The target is a putative restriction endonuclease domain-containing protein from an unclassified Bacteroidota organism, and the sequence shown may be just one domain of it. Its site combines an N-terminal loop, the helix that follows and nearby strands. The binder is a nanobody.

Target sequence: MSTAVAPRRTTVEEYLTLDAEADEVRYEYLDGRVWALAGATPPHNLVKDNVRTELHTRIRPRECRSFTSDQRVKLADGRYVYPDVVVVCGPPEYTDESPPSLVNPKLLVEVTSESTSDRDHEDKLDAYLQLDSLQEYWIASPSRVLLTQYVRRGDEWIVRLVRGRGSTVHSDALEIDVPMESMYALVETEEDEDAGETPAEDG

Starting nanobody: EVKLVESGGGLVQPGGSLRLSCAASGSIFKPIFMGWYRQTPGKQRDLVADISIGGTTEYGDSVKGRFTISRDNTKNTVYLQMNSLKPEDTAVYYCYGTYPGDLVYWGQGTQVTVSS

Predicted structure:
Amino acid sequence: MSTAVAPRRTTVEEYLTLDAEADEVRYEYLDGRVWALAGATPPHNLVKDNVRTELHTRIRPRECRSFTSDQRVKLADGRYVYPDVVVVCGPPEYTDESPPSLVNPKLLVEVTSESTSDRDHEDKLDAYLQLDSLQEYWIASPSRVLLTQYVRRGDEWIVRLVRGRGSTVHSDALEIDVPMESMYALVETEEDEDAGETPAEDG
Amino acid sequence: EVKLVESGGGLVQPGGSLRLSCAASGSIFKPIFMGWYRQTPGKQRDLVADISIGGTTEYGDSVKGRFTISRDNTKNTVYLQMNSLKPEDTAVYYCYGTYPGDLVYWGQGTQVTVSS
Repeated sequence: MSTAVAPRRTTVEEYLTLDAEADEVRYEYLDGRVWALAGATPPHNLVKDNVRTELHTRIRPRECRSFTSDQRVKLADGRYVYPDVVVVCGPPEYTDESPPSLVNPKLLVEVTSESTSDRDHEDKLDAYLQLDSLQEYWIASPSRVLLTQYVRRGDEWIVRLVRGRGSTVHSDALEIDVPMESMYALVETEEDEDAGETPAEDG
Repeated sequence: EVKLVESGGGLVQPGGSLRLSCAASGSIFKPIFMGWYRQTPGKQRDLVADISIGGTTEYGDSVKGRFTISRDNTKNTVYLQMNSLKPEDTAVYYCYGTYPGDLVYWGQGTQVTVSS
């Protein structure tokens, strides 16, 4: 005889309670299911920190602010997520729920992890691209010098691939340029390993 | 690894009371739901009661009004207060917990026997 328990779906209220009471762990939610966010690898954390730092210094003249990975965002499909970097320009807007969740980011950044599947990344992408406030979505690799930049153009999205430490990410929405070298400072990547010893290059 | 440990079972006379407890350990995550099913020989497991992390409860029809479930989220422990026990309540009581990612774990079971 099976040991299966009858399915119970977690409500939004139950999810918000779980997440609010958590000390060291954040949880994401969609449609009755809850996932715990795992700790990130050192390369993931370094890229995240570098990207946040470069954005923070450049977005202040645009009346924008950035949030760390502790800012919960609610997406159009009812998903609750904690992106690695969140940028809001103008007044932040929140849900009426308790605790509230941000609903109007202009830019989201994710650094990919080895623990998530390609299918999970595709599902989040679709949800992010449906968020009306979102103008750009960046996906950075922790193991390659590679950033996939989605840019909203009306009802369509343009995809740009930015590769290599000599390249620069240009954000139309934020009117900034961010060197890839800065985002990958002190990060050991596959390009470094494939080339063997790689001396520092002047930037 | 997750472990669920039941305690509090035993032999009791009809009309008596027992309090079961079940402590979850082995994970940094809190269980979303905790509760009990019970099983008599030759029958399927039936829901007795469960409780969500937010305190929402569900009871099996045969125990409603007599049993009360509660939980202590700081100890990851669930309690079942069983009052007005009947011979029909005799069963093995299995603790269970559900965790993020749709993971479900069961305890080894504790015997409750109601007899004169």

All structures and binding outcomes here come from prediction rather than experiment. Residues are numbered sequentially along each chain, without an antibody numbering scheme. Each trial modifies the baseline, meaning the best design so far, and is compared with it.

Trial 1 makes two mutations in the binder's CDR1 loop, Phe29Trp and Ile32Phe. Phe29 rests against target Val25, Tyr27 and Ala36, while Ile32 touches target Thr10 and Val34. Together they are predicted to diminish binding, and the variant cannot be placed reliably on the target. Both side chains grow, so crowding is plausible, but neither can be singled out.

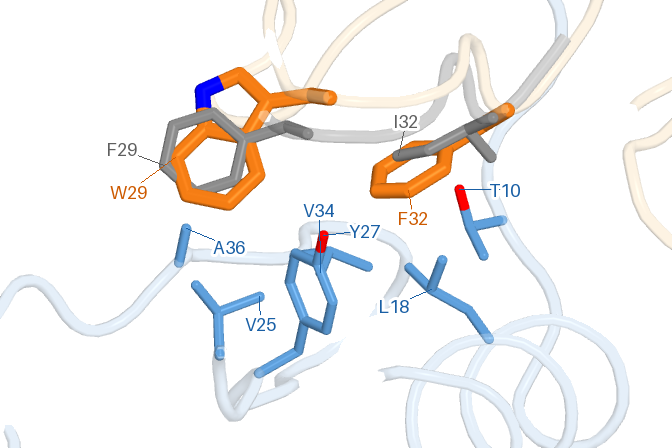
Phe29Trp and Ile32Phe are shown with old side chains in gray, new ones in orange and target residues, including Thr10, Tyr27 and Val34, in blue. The close-ups each come from a single predicted structure, whose polar contacts are dashed; the discussion ignores those that don't recur across predictions.

Trial 2 tests Ser52Lys in CDR2, where the serine lies against target Glu14 and hydrogen bonds to it. The modelled interaction gets weaker, and no dependable bound structure emerges. Although lysine could pair with a glutamate in principle, it is probably too long for a spot where serine already reaches its partner.

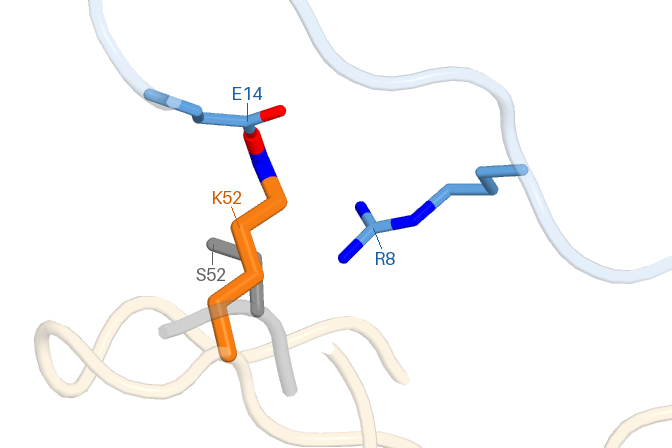
Ser52Lys is shown beside target Arg8 and Glu14.

Trial 3 combines Phe33Gln in CDR1 with Ser52Tyr. In the baseline, Phe33 leans on target Arg8 and Ser52 hydrogen bonds to target Glu14. Predicted binding diminishes, leaving the new contacts uncertain. The cause could be the loss of the ring at 33, the added bulk at 52, or both.

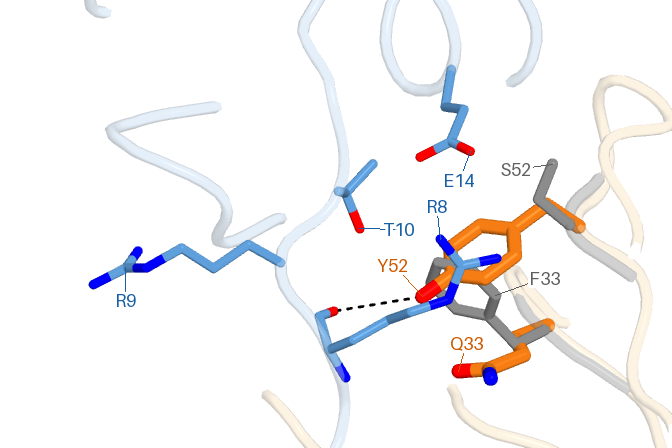
Phe33Gln and Ser52Tyr appear with target Arg8, Arg9, Thr10 and Glu14.

Trial 4 pairs Phe29Tyr with Phe33Glu, changing the ring that meets target Val25, Tyr27 and Ala36 and the ring that meets target Arg8. The result is a weaker modelled interaction with no trustworthy geometry. Both mutations make a nonpolar contact more polar, which may carry a cost in shedding water, but this trial alone cannot separate their effects.

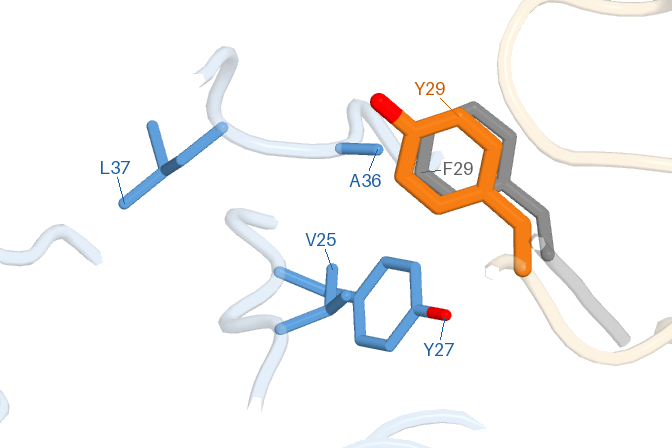
Phe29Tyr is drawn with target Val25, Tyr27, Ala36 and Leu37.

In trial 5, Phe33Tyr adds a hydroxyl to the ring lying against target Arg8. This mutation is predicted to diminish binding. The tyrosine's contacts cannot be assigned, but the result suggests that the tip of the ring has little room, or no good partner, for a polar group.

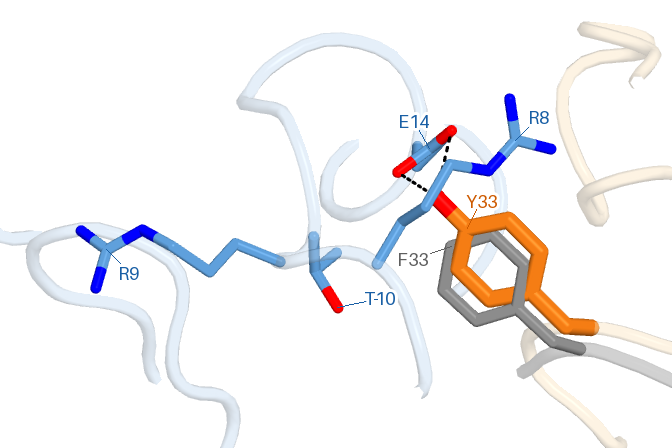
Phe33Tyr is shown near target Arg8, Arg9, Thr10 and Glu14.

Trial 6 moves to CDR3 with Pro100Gln, replacing a proline that nestles against target Tyr27, Val34 and Trp35. The modelled interaction weakens, and the binder's placement becomes unreliable. A long, flexible side chain may fit this largely nonpolar surface less well than the compact proline ring.

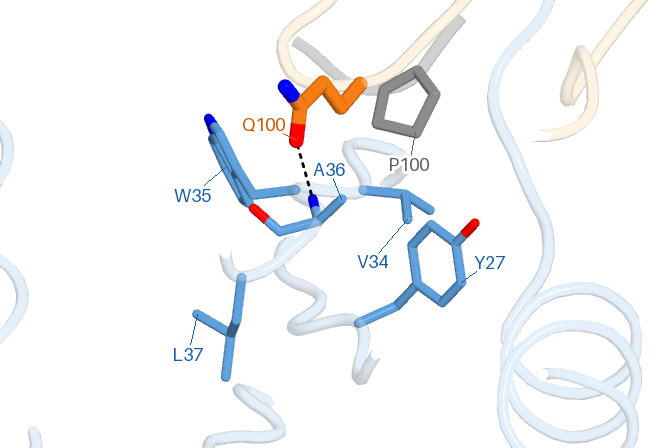
Pro100Gln appears with target residues including Tyr27, Val34 and Trp35.

Trial 7 introduces Phe33Asp, putting a negative charge in place of the ring that touches target Arg8. Binding is predicted to diminish, and there is no credible structure to show a salt bridge. Aspartate is short, and it probably gives up the ring's broad contact without reaching a good position for charge pairing.

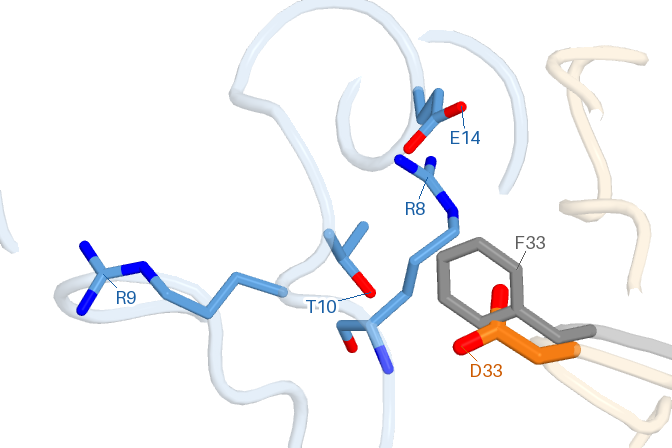
Phe33Asp is drawn alongside target Arg8, Arg9, Thr10 and Glu14.

Trial 8 makes Glu58Tyr in CDR2, where the glutamate forms a salt bridge with target Arg8. Here the modelled interaction gets weaker. Where the tyrosine would sit is unclear, but losing a negative charge near the arginine is a reasonable explanation, as is the extra bulk.

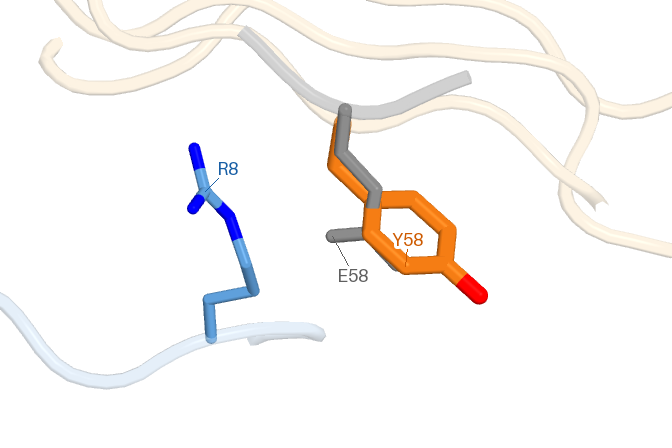
Glu58Tyr is shown with target Arg8.

Trial 9 tests Pro100Leu at the proline's contact with target Tyr27, Val34 and Trp35. The mutation is predicted to diminish binding and yields no convincing complex. Nonpolar character is apparently not enough here, and leucine may simply take up too much space.

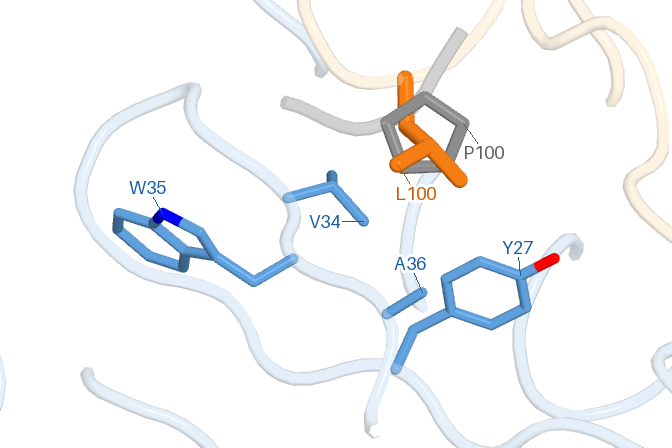
Pro100Leu appears beside target Tyr27, Val34, Trp35 and Ala36.

Trial 10 combines Phe29Ile and Phe33Glu. The first phenylalanine touches target Val25, Tyr27 and Ala36, and the second touches target Arg8. Predicted binding is about unchanged, so the starting design remains the baseline. Ile29 keeps the contacts with Tyr27 and Ala36, while binder Ile28 picks up Val25. Glu33 lies along Arg8 and forms a salt bridge with it. Since trial 4 also carries Glu33, the comparison favors isoleucine over tyrosine at 29. Whether each mutation is neutral or one offsets the other is unresolved.

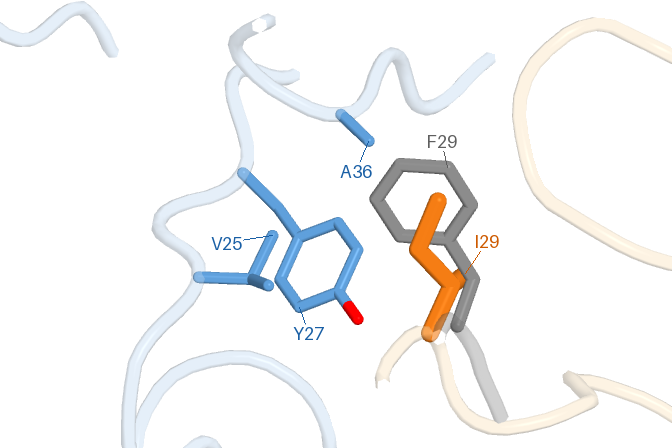
Phe29Ile is shown with target Val25, Tyr27 and Ala36.

In trial 11, Pro100Ser replaces the proline that meets target Tyr27, Val34 and Trp35. The modelled interaction holds roughly level, and the mutation is not kept. The bound arrangement is uncertain, so contacts cannot explain this result. Set beside glutamine and leucine, serine suggests that small size matters more than polarity at this position.

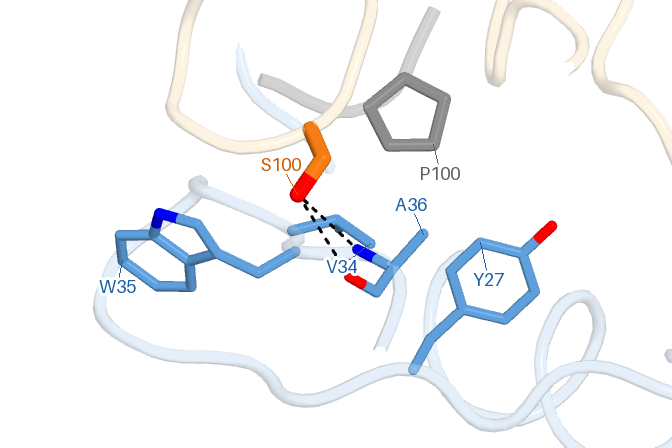
Pro100Ser is drawn near target Tyr27, Val34, Trp35 and Ala36.

Trial 12 makes Tyr96Val at the base of CDR3, where the tyrosine has no consistent contact with the target. Predicted binding stays much the same, and the baseline stands. Valine does not engage the target either. Elsewhere, binder Ile28 meets target Val25 and binder Asn73 hydrogen bonds to target Glu21, while binder Pro100 loses touch with target Trp35. These shifts may be minor or may cancel out.

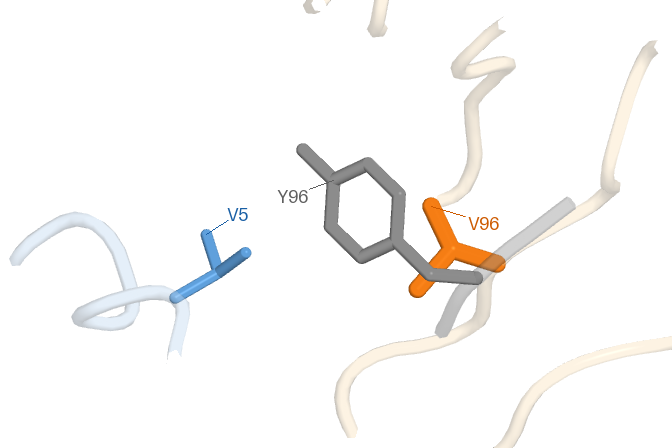
Tyr96Val appears with target Val5.

Trial 13 tests Phe29Leu, exchanging the ring that rests on target Val25, Tyr27 and Ala36 for a branched aliphatic side chain. It is predicted to boost binding by a large margin and becomes the baseline. Leucine keeps the same partners, and in addition binder Ile28 reaches target Val25 and binder Ile53 reaches target Glu14. The smaller side chain probably covers this patch while letting neighboring residues settle closer. That reading fits the weaker predictions for the variants carrying tryptophan or tyrosine here, though each of those also has a second mutation.

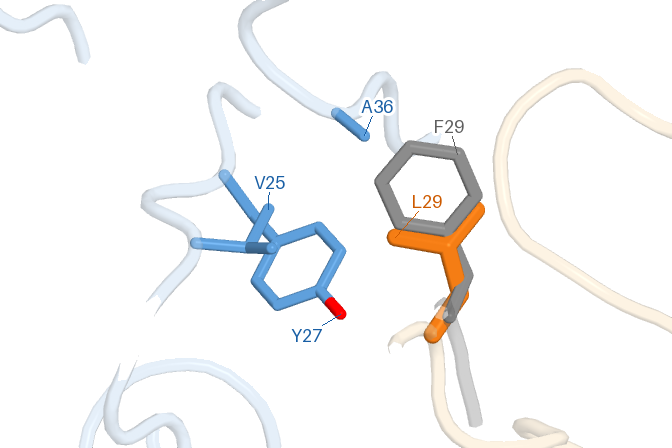
Phe29Leu is shown beside target Val25, Tyr27 and Ala36.

Trial 14 adds Gly54Val in CDR2 to the Leu29 baseline. The glycine only grazes target Glu14. The modelled interaction gets stronger, and the mutation is carried forward. Valine lies against Glu13, Glu14 and Thr17 on the target's helix, likely filling space that glycine leaves empty. Glutamate and threonine have carbon portions as well as polar groups, so even an acidic helix can offer a surface for a small nonpolar side chain.

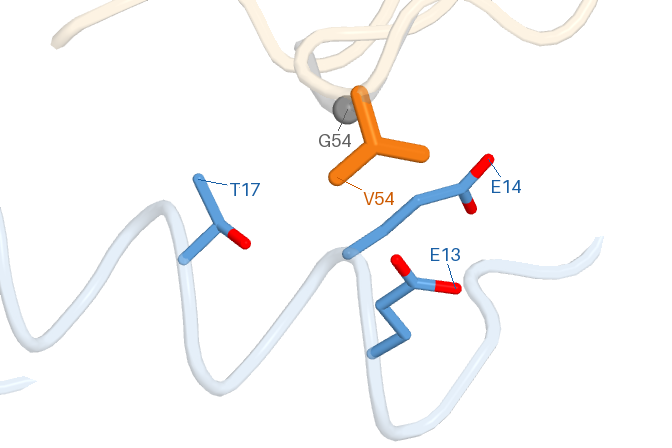
Gly54Val is drawn with target Glu13, Glu14 and Thr17.

Trial 15 makes Leu29Ile in the baseline carrying Leu29 and Val54, where the leucine touches target Val25, Tyr27 and Ala36. There is no clear change in predicted binding, and leucine stays. Isoleucine retains only the Tyr27 contact, which suggests that avoiding a bulky ring matters more than covering the whole patch. It also hints that Glu33 offsets a benefit from Ile29 in trial 10, although the backgrounds differ.

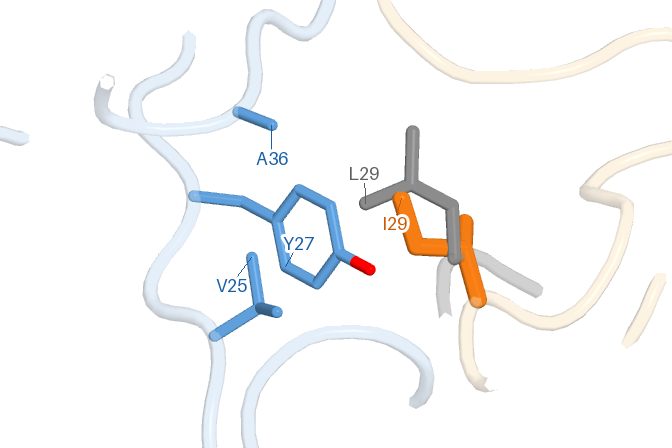
Leu29Ile appears near target Val25, Tyr27 and Ala36.

Trial 16 pairs Leu29Met with Thr98Trp in CDR3. Leu29 sits against target Val25, Tyr27 and Ala36, whereas Thr98 makes no lasting contact with the target. The pair is predicted to boost binding, and both mutations are kept. Met29 touches only Tyr27, Trp98 spreads across Val5, Pro7 and Arg8 of the target's N-terminal loop, and binder Lys30 gains a salt bridge with target Glu21. The broad tryptophan ring is a plausible source of the gain, but neither mutation is tested alone, so the credit belongs to the pair.

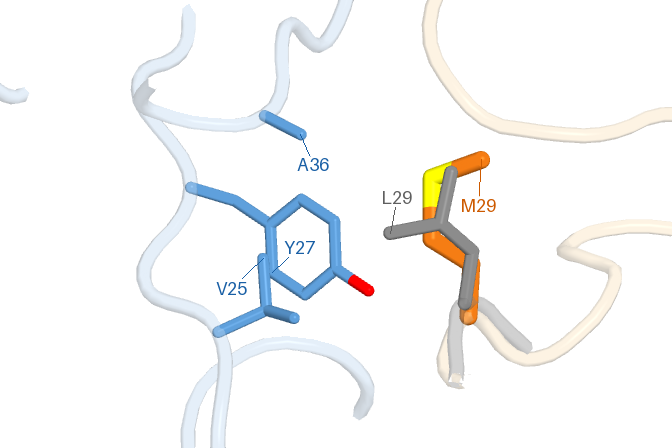
Leu29Met is shown with target Val25, Tyr27 and Ala36.

The best design overall carries Phe29Met, Gly54Val and Thr98Trp relative to the start. It is predicted to bind far more strongly, and its interface is modelled with confidence.

Final nanobody: EVKLVESGGGLVQPGGSLRLSCAASGSIMKPIFMGWYRQTPGKQRDLVADISIVGTTEYGDSVKGRFTISRDNTKNTVYLQMNSLKPEDTAVYYCYGWYPGDLVYWGQGTQVTVSS

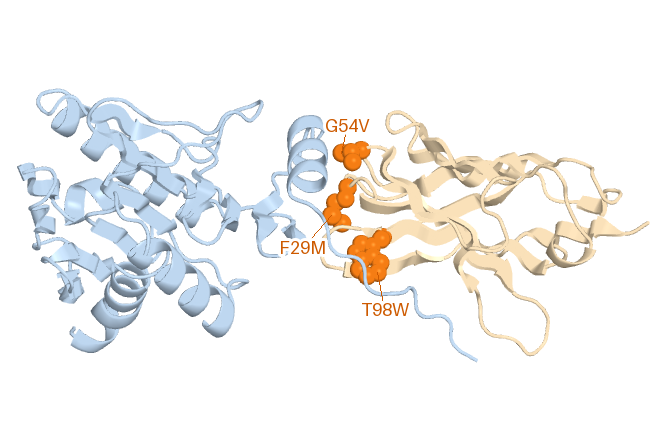
The whole final complex is shown with the target in pale blue, the binder in pale orange and the side chains that differ from the start as orange spheres.

Against the target's strands, the predictions favor modest side chains. Binder position 29, facing target Tyr27, does best with a nonaromatic, nonpolar residue. Leucine has the clearest support, isoleucine performs similarly, and methionine is tested only alongside Trp98. Position 100 favors a compact residue such as proline, with serine a less certain alternative. Beside it, the best design preserves the backbone hydrogen bond from binder Gly101 to target Val34 and the salt bridge from binder Asp102 to target Arg33.

Along the target's helix, the predictions favor a small hydrogen-bonding serine at binder position 52 for target Glu14, surrounded by nonpolar contacts from binder Ile32, Ile53 and Val54. The target's N-terminal loop is met largely by aromatic rings: binder Tyr37, Tyr96, Trp98 and Trp106 gather around target Val5, while binder Phe33 and Trp98 lie against target Arg8 and binder Asp50 pairs with its charge. Binder Glu58 is preferred to tyrosine in the starting design, though its salt bridge is absent from the final model.

The binder changes to avoid, going by these predictions, are aromatic rings at 29, lysine at 52, glutamine or leucine at 100, and tyrosine or aspartate at 33. Phenylalanine at 32, glutamine at 33 and tyrosine at 52 are also suspect, but appear only in paired mutations. Placing an opposite charge next to a charged target residue is not enough by itself, since the predictions appear to favor side chains that first fit the available space.